The binder covers a surface on an N-6 DNA methylase from Escherichia coli that combines an exposed β-strand edge with neighboring helices and loops. The 80-residue minibinder lays its first strand along that edge and rests two helices nearby. All structures and binding effects described here are computed predictions, not measurements.

Target sequence: MNSNYMPFTQRDSLGRYYTKESISALLVSQMKAEKVNNIIDLASGEGSLTYAALDRWKNAEAYSLDIESRMSKKVCDNLTHIVTDALVHSFPEMLARHQGNFDVAVCNPPFTLPEWRDDYFKIISEIGADKYISVSKYVPAEIIFISQVIRFLKKGGEAGIILPDGIFTARKFIV

Starting binder: MPRLPERYRNPRLVINEYPVSEEELIRMMGGDDSEEEARRRLREHLRMTAEFLRGLSGDDEEEEEEAEDGSARIRALRLR

Predicted structure:
Amino acid sequence: MNSNYMPFTQRDSLGRYYTKESISALLVSQMKAEKVNNIIDLASGEGSLTYAALDRWKNAEAYSLDIESRMSKKVCDNLTHIVTDALVHSFPEMLARHQGNFDVAVCNPPFTLPEWRDDYFKIISEIGADKYISVSKYVPAEIIFISQVIRFLKKGGEAGIILPDGIFTARKFIV
Amino acid sequence: MPRLPERYRNPRLVINEYPVSEEELIRMMGGDDSEEEARRRLREHLRMTAEFLRGLSGDDEEEEEEAEDGSARIRALRLR
């Protein structure tokens, strides 16, 4: 660890030095969607992206997903929080009927490298993106989450996604 | 390169990229005992995601806006 860099010992991302709230607010402010009726957050955590989105699009209906119950603020009337695994191909009817119709998605994917499961491939291949992944035993979780975001968005929809800058550094050096 | 199916074309992805060290990313990934092995896995992770994003948007879908204090960078990708 660099001596000028304070470690984060909990659910670390940029929360300690670039607050999750400030990163979320910045992302949402740069999105161009205007008449937003519904929003989904596939990995809500404590809810910073969900709440930032609802602050901008105050009348939208929001759905937030997390594998655990972690939302830090009290629930709003226009927010439905669902404890579920977002990396599945098929969802219960309450979500499935809205899939493909979201105006906006927001996501701060976990930075993990799980082993392949059948549902991961189904998610990625449904959007035709399986041709962009390398053969490997493991798959970055963000690839699966981004693919799932695309499945939930309406045609022409917009997503806001938080990713580490190391990914774009690696893109610069792809041979 | 073939485009995505028409149903999935033309969404806009707005990405806030945050600065982070390789050491921090290794901690976030968790898992490995060996520092050398952890770095190898990290680079493969980053490469796979970078190739995936390039595939979705093509080589020419880059647009950046930097936060005034340097805290984050915004990049917009349009899926083709």

Binder residues go by position, while labels such as F111 always denote the target. Each trial alters the parent sequence, the best design so far.

The first trial is L to G at position 42, a second-helix leucine resting on F111. With this mutation, the binder is predicted to bind about as strongly. Glycine makes no steady contact, but other binder residues also surround F111 and may make the leucine dispensable. The parent is unchanged.

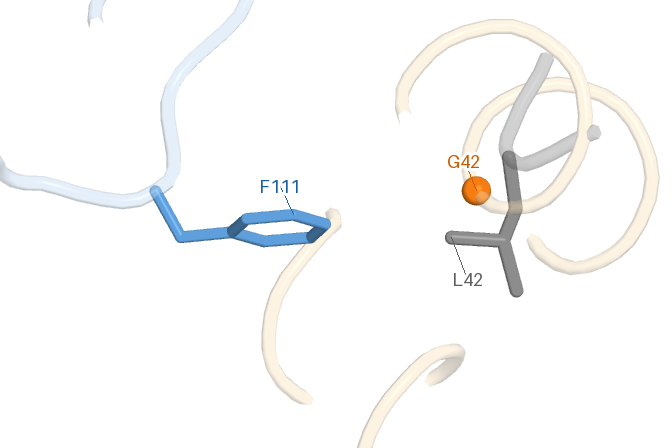
L to G at position 42 beside F111, with the old side chain gray, the new one orange and target residues blue. These views use one predicted model apiece and draw its polar contacts as dashes; the text counts only contacts that most of the models share.

Next comes V to A at position 20, a loop valine touching P164. Judged against the parent sequence, the variant's predicted hold is firmer. The residue trades that contact for a backbone hydrogen bond to D165, perhaps because alanine lets the main chain settle closer. This becomes the parent.

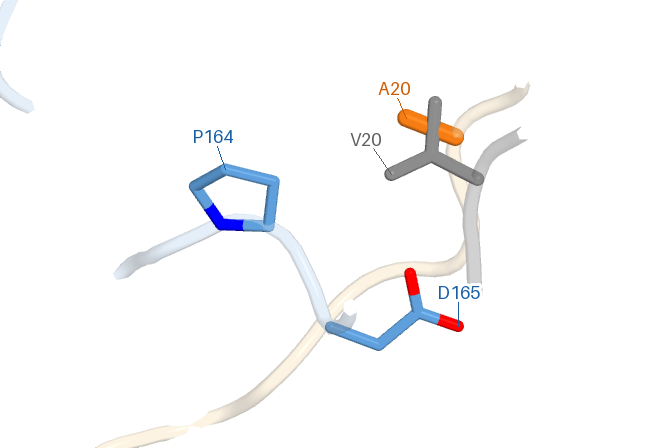
V to A at position 20, with P164 and D165.

Three first-strand mutations follow: I to R at position 15, N to D at 16 and Y to Q at 18. The isoleucine touches L163 and F168, while the other two form backbone bonds along I161, L163 and D165. If these are applied, predicted binding falls sharply. The binder adopts a different pose, with the arginine pairing with D66, the aspartate with R70 and the glutamine reaching P109. Charged and polar groups probably suit the original, largely nonpolar site poorly. The set is discarded.

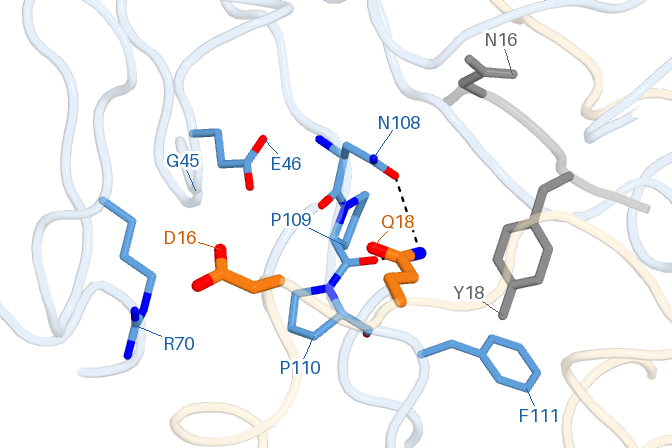
Y to Q at position 18 and N to D at 16, with the parent superimposed, near E46, R70, P109 and P110.

The fourth trial pairs N to V at position 16 with E to H at 65. The asparagine touches L27 and bonds to the I23 backbone; the glutamate only grazes Q30. In the modelled complex, the variant binds more favorably. Valine preserves the strand pairing and nestles against I23, L26 and L27, while histidine hydrogen-bonds to Q30. A strand-favoring, nonpolar residue plausibly suits that patch, though either mutation could be responsible. Both are kept.

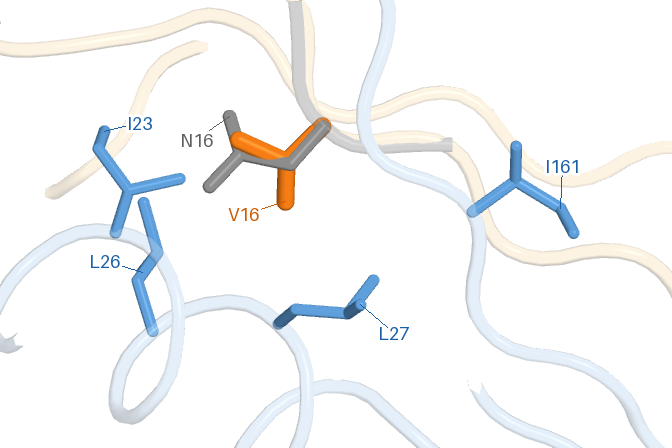
N to V at position 16, with I23, L26, L27 and I161.

Now come P to M at position 11, A to S at 50 and D to G at 59. The proline skims L153, G156 and G157, the helical alanine touches A170 and R171, and the aspartate has no steady contact. The resulting complex is predicted to be tighter. Methionine lies against I150, L153 and G156, serine bonds to the backbone of I167 and R171, and glycine stays clear. Fuller packing and the added hydroxyl may both help, but neither is isolated. All three enter the parent.

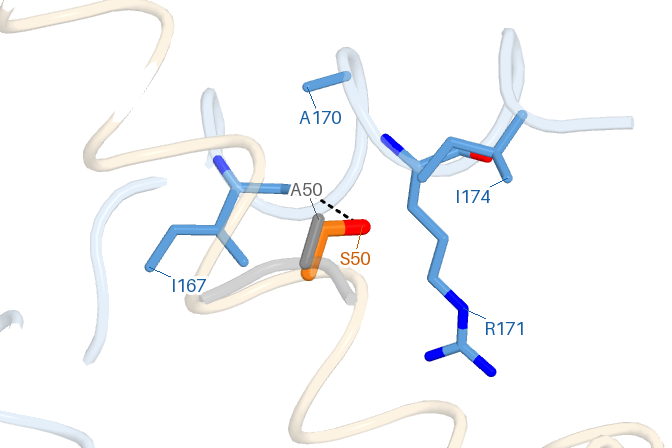
A to S at position 50, with I167, A170, R171 and I174.

The sixth trial is R to Y at position 12 with R to F at 41. The first arginine forms a salt bridge with E158 close to the like-charged K32; the second hydrogen-bonds to Y138. Together, the mutations leave predicted binding much the same. Tyrosine retains the backbone bonds to G157 and A159, and phenylalanine touches L113 and Y138. Ring contacts may offset the lost polar ones. Neither is kept.

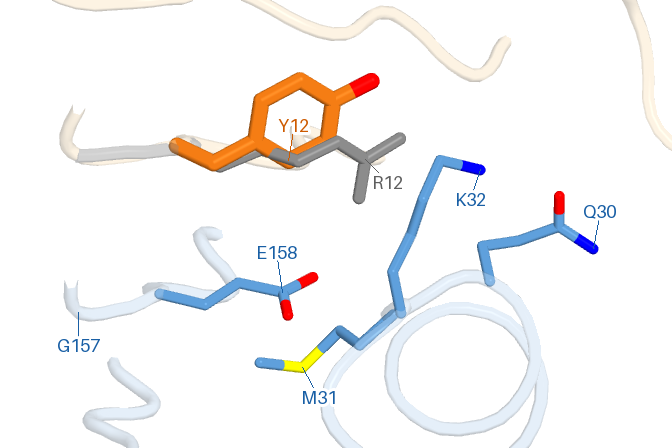
R to Y at position 12, with K32, G157 and E158.

Consider M to L at position 28, R to Y at 54 and I to R at 74. The old residues lie, respectively, against F111, near R171, and across L26 and Q30. So mutated, the binder is expected to bind less strongly. Leucine adds M6, tyrosine rests on R171, and arginine bonds to Q30 but leaves L26. Losing nonpolar cover there, plus second-helix bonds to S134 and S136, may outweigh the gains. The parent stands.

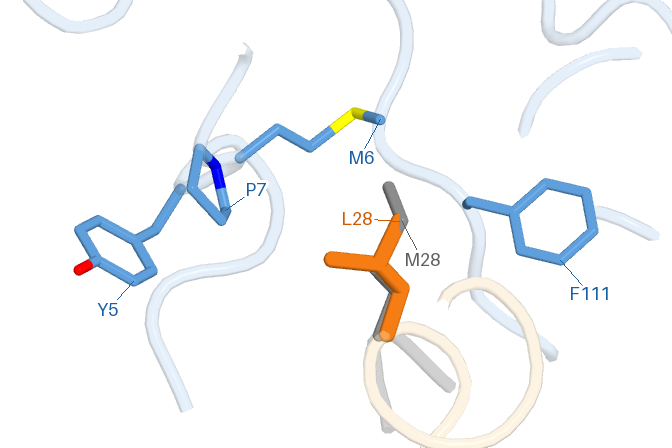
M to L at position 28, with M6 and F111.

The eighth trial combines E to L at position 17, which touches D165 and F168, with E to D at 51, which bonds to S134 and touches I174. Against the parent, the predicted hold is neither firmer nor looser. Leucine adds L163, while the shorter aspartate switches to a salt bridge with R171. Gains and losses may cancel, and the pair is set aside.

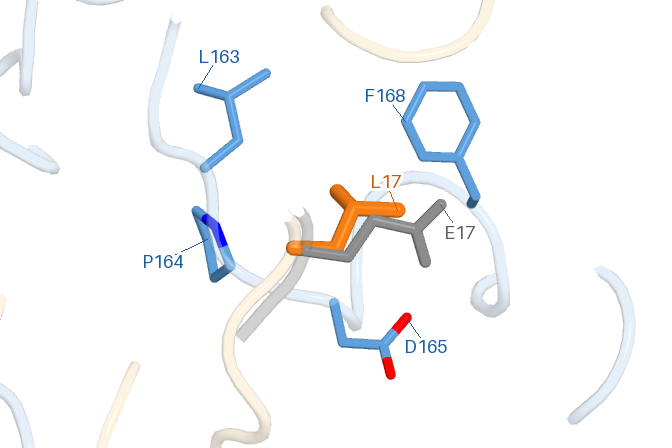
E to L at position 17, with L163, D165 and F168.

Next are R to A at position 3, M to F at 11 and L to A at 79. The arginine brushes K131 and Y132, while methionine and leucine both contact I150. With these applied, predicted binding goes down. Position 3 gains a backbone bond to K131, but phenylalanine loses G156 and position 79 no longer reaches the target. Thinner packing around I150 is one possible cause. None is retained.

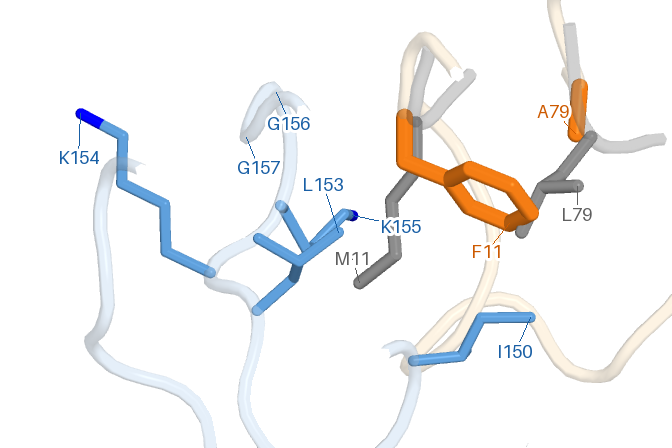
M to F at position 11 and L to A at 79, with I150, L153 and G156.

The tenth trial makes L to F at position 13, which grazes I146 and A159, and L to F at 25, a first-helix contact with F111 and P164. In the model, this variant binds less favorably. The first ring reaches I146, V149, I150, A159 and I161, and the second adds D165. These added contacts do not explain the decline, although the bulk may strain the fit. Both leucines stay.

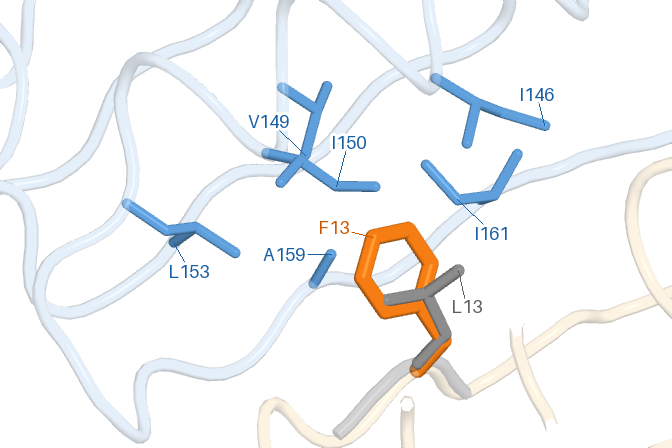
L to F at position 13, with I146, V149, I150, A159 and I161.

Then comes R to T at position 54, where the arginine sits near R171. The complex is predicted to be about as tight as the parent's. Threonine hardly reaches R171, suggesting that the like-charge pairing costs little. The mutation is dropped.

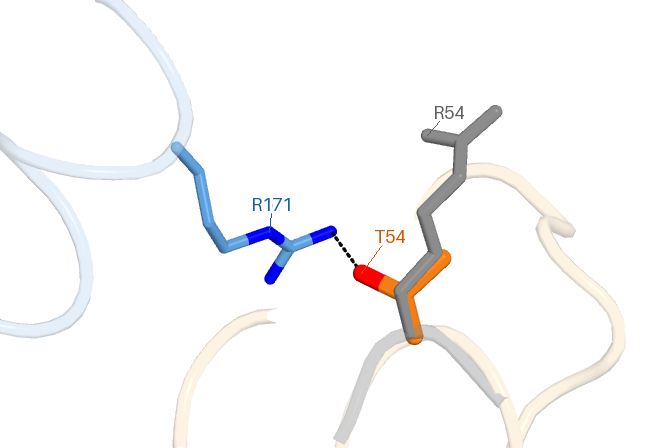
R to T at position 54, with R171.

The twelfth trial joins E to R at position 24, a salt-bridge partner of R11, with L to F at 25, beside F111 and P164. The pair makes predicted binding worse. Arginine merely brushes T9, and phenylalanine keeps only F111. Charge reversal and ring bulk are both plausible causes, and neither mutation is kept.

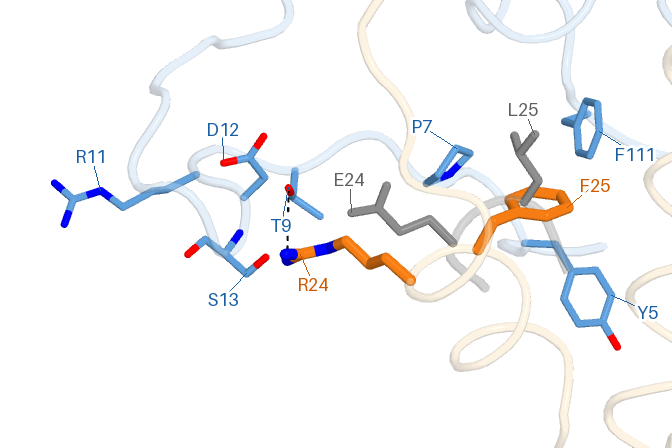
L to F at position 25 and E to R at 24, with T9, R11 and F111.

Now take L to P at position 13, I to W at 15 and A to G at 20. The leucine grazes I146 and A159, the isoleucine touches L163 and F168, and the alanine's backbone bonds to D165. This binder is predicted to bind far less strongly. Tryptophan adds I146 and I161, but proline only skims A159 and glycine loses the D165 bond. Proline may distort the strand, tryptophan crowd it, or glycine loosen the following loop. All are discarded.

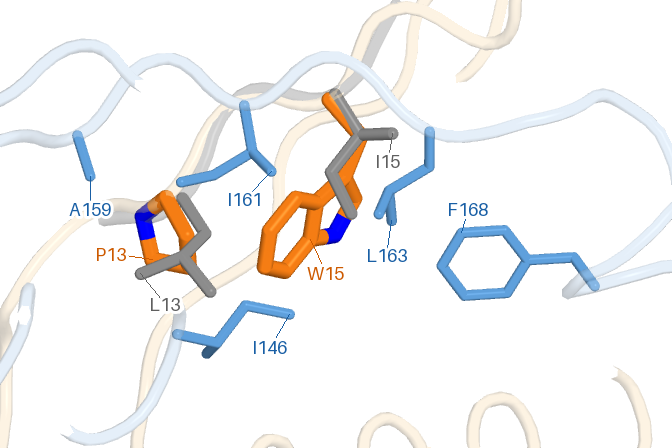
I to W at position 15 and L to P at 13, with I146, A159, I161, L163 and F168.

The fourteenth trial is R to E at position 12, which lies against K32 and E158. Its predicted hold matches the parent's. The side-chain contacts vanish while the backbone bonds to G157 and A159 persist. As with tyrosine earlier, the main chain seems to be what matters here. Arginine remains.

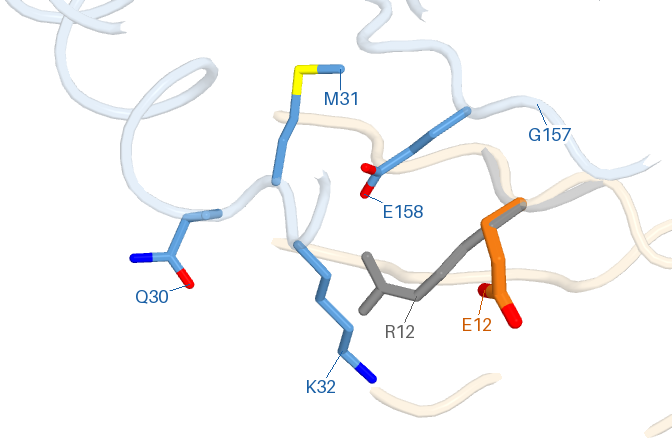
R to E at position 12, with K32, G157 and E158.

E to L at position 17, beside D165 and F168, returns with T to I at 49, which bonds to E142 and touches I143 and I167. With both applied, predicted binding stays flat. Leucine again adds L163; isoleucine gives up the hydrogen bond and I143 but reaches P140. Nonpolar contact may compensate for the lost bond. The parent is retained.

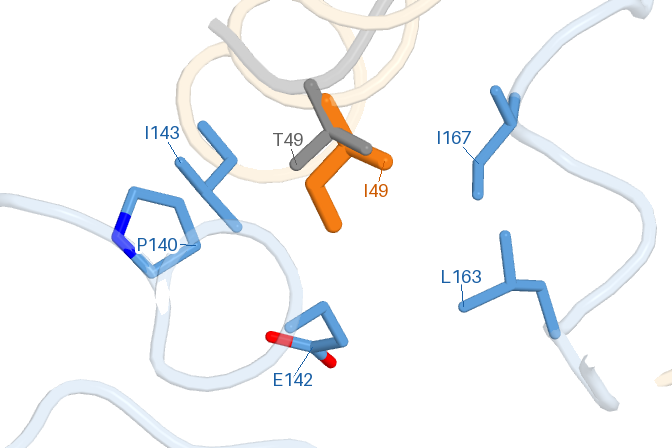
T to I at position 49, with P140, E142, I143 and I167.

The sixteenth trial brings P to Y at position 5, L to F at 25 and M to G at 29. The proline touches I127, both helical residues touch F111, and the leucine also meets P164. The modelled variant binds less favorably. Tyrosine adds E126, G128 and a backbone bond to I127, and phenylalanine adds F8, but glycine abandons F111 and may weaken its helix. Every variant with phenylalanine at 25 is predicted to bind worse, though that mutation never appears alone. The set is dropped.

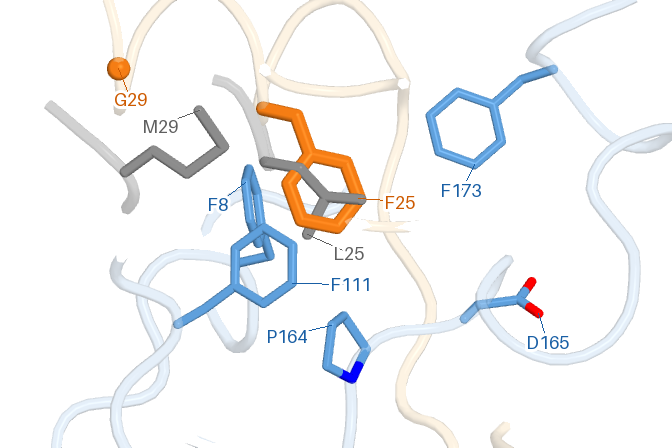
L to F at position 25 and M to G at 29, with F8, F111 and P164.

The best design therefore carries V to A at position 20, N to V at 16, E to H at 65, P to M at 11, A to S at 50 and D to G at 59. Its interface is confidently modelled, and its predicted binding is far better than the starting binder's.

Final binder: MPRLPERYRNMRLVIVEYPASEEELIRMMGGDDSEEEARRRLREHLRMTSEFLRGLSGGDEEEEHEAEDGSARIRALRLR

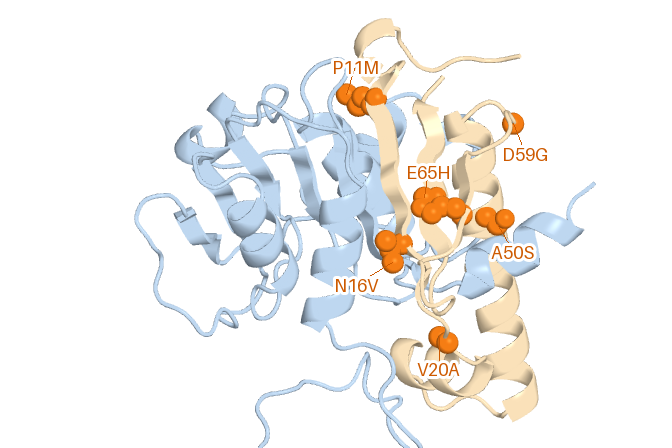
The final complex, with the target pale blue, the binder pale orange and side chains that differ from the start as orange spheres.

The predictions favor, above all, an intact binder strand across positions 12 to 18, paired with the target backbone from G157 to D165. Its preferred side chains are isoleucine at 15 against L163 and F168, valine at 16 against I23, L26 and L27, and tyrosine at 18 by P164, followed by alanine at 20. The best model also covers I150 with nonpolar residues at 11 and 79, and F111 with those at 25, 28 and 29, while serine at 50 and histidine at 65 supply hydrogen bonds. Positions 12, 17, 42 and 54 tolerate the substitutions that left predicted binding level. The likely things to avoid, all inferred from combined mutations, are charges at 15 and 16, proline within the strand, phenylalanine at 25, and loss of the nonpolar contacts at 29, 74 and 79.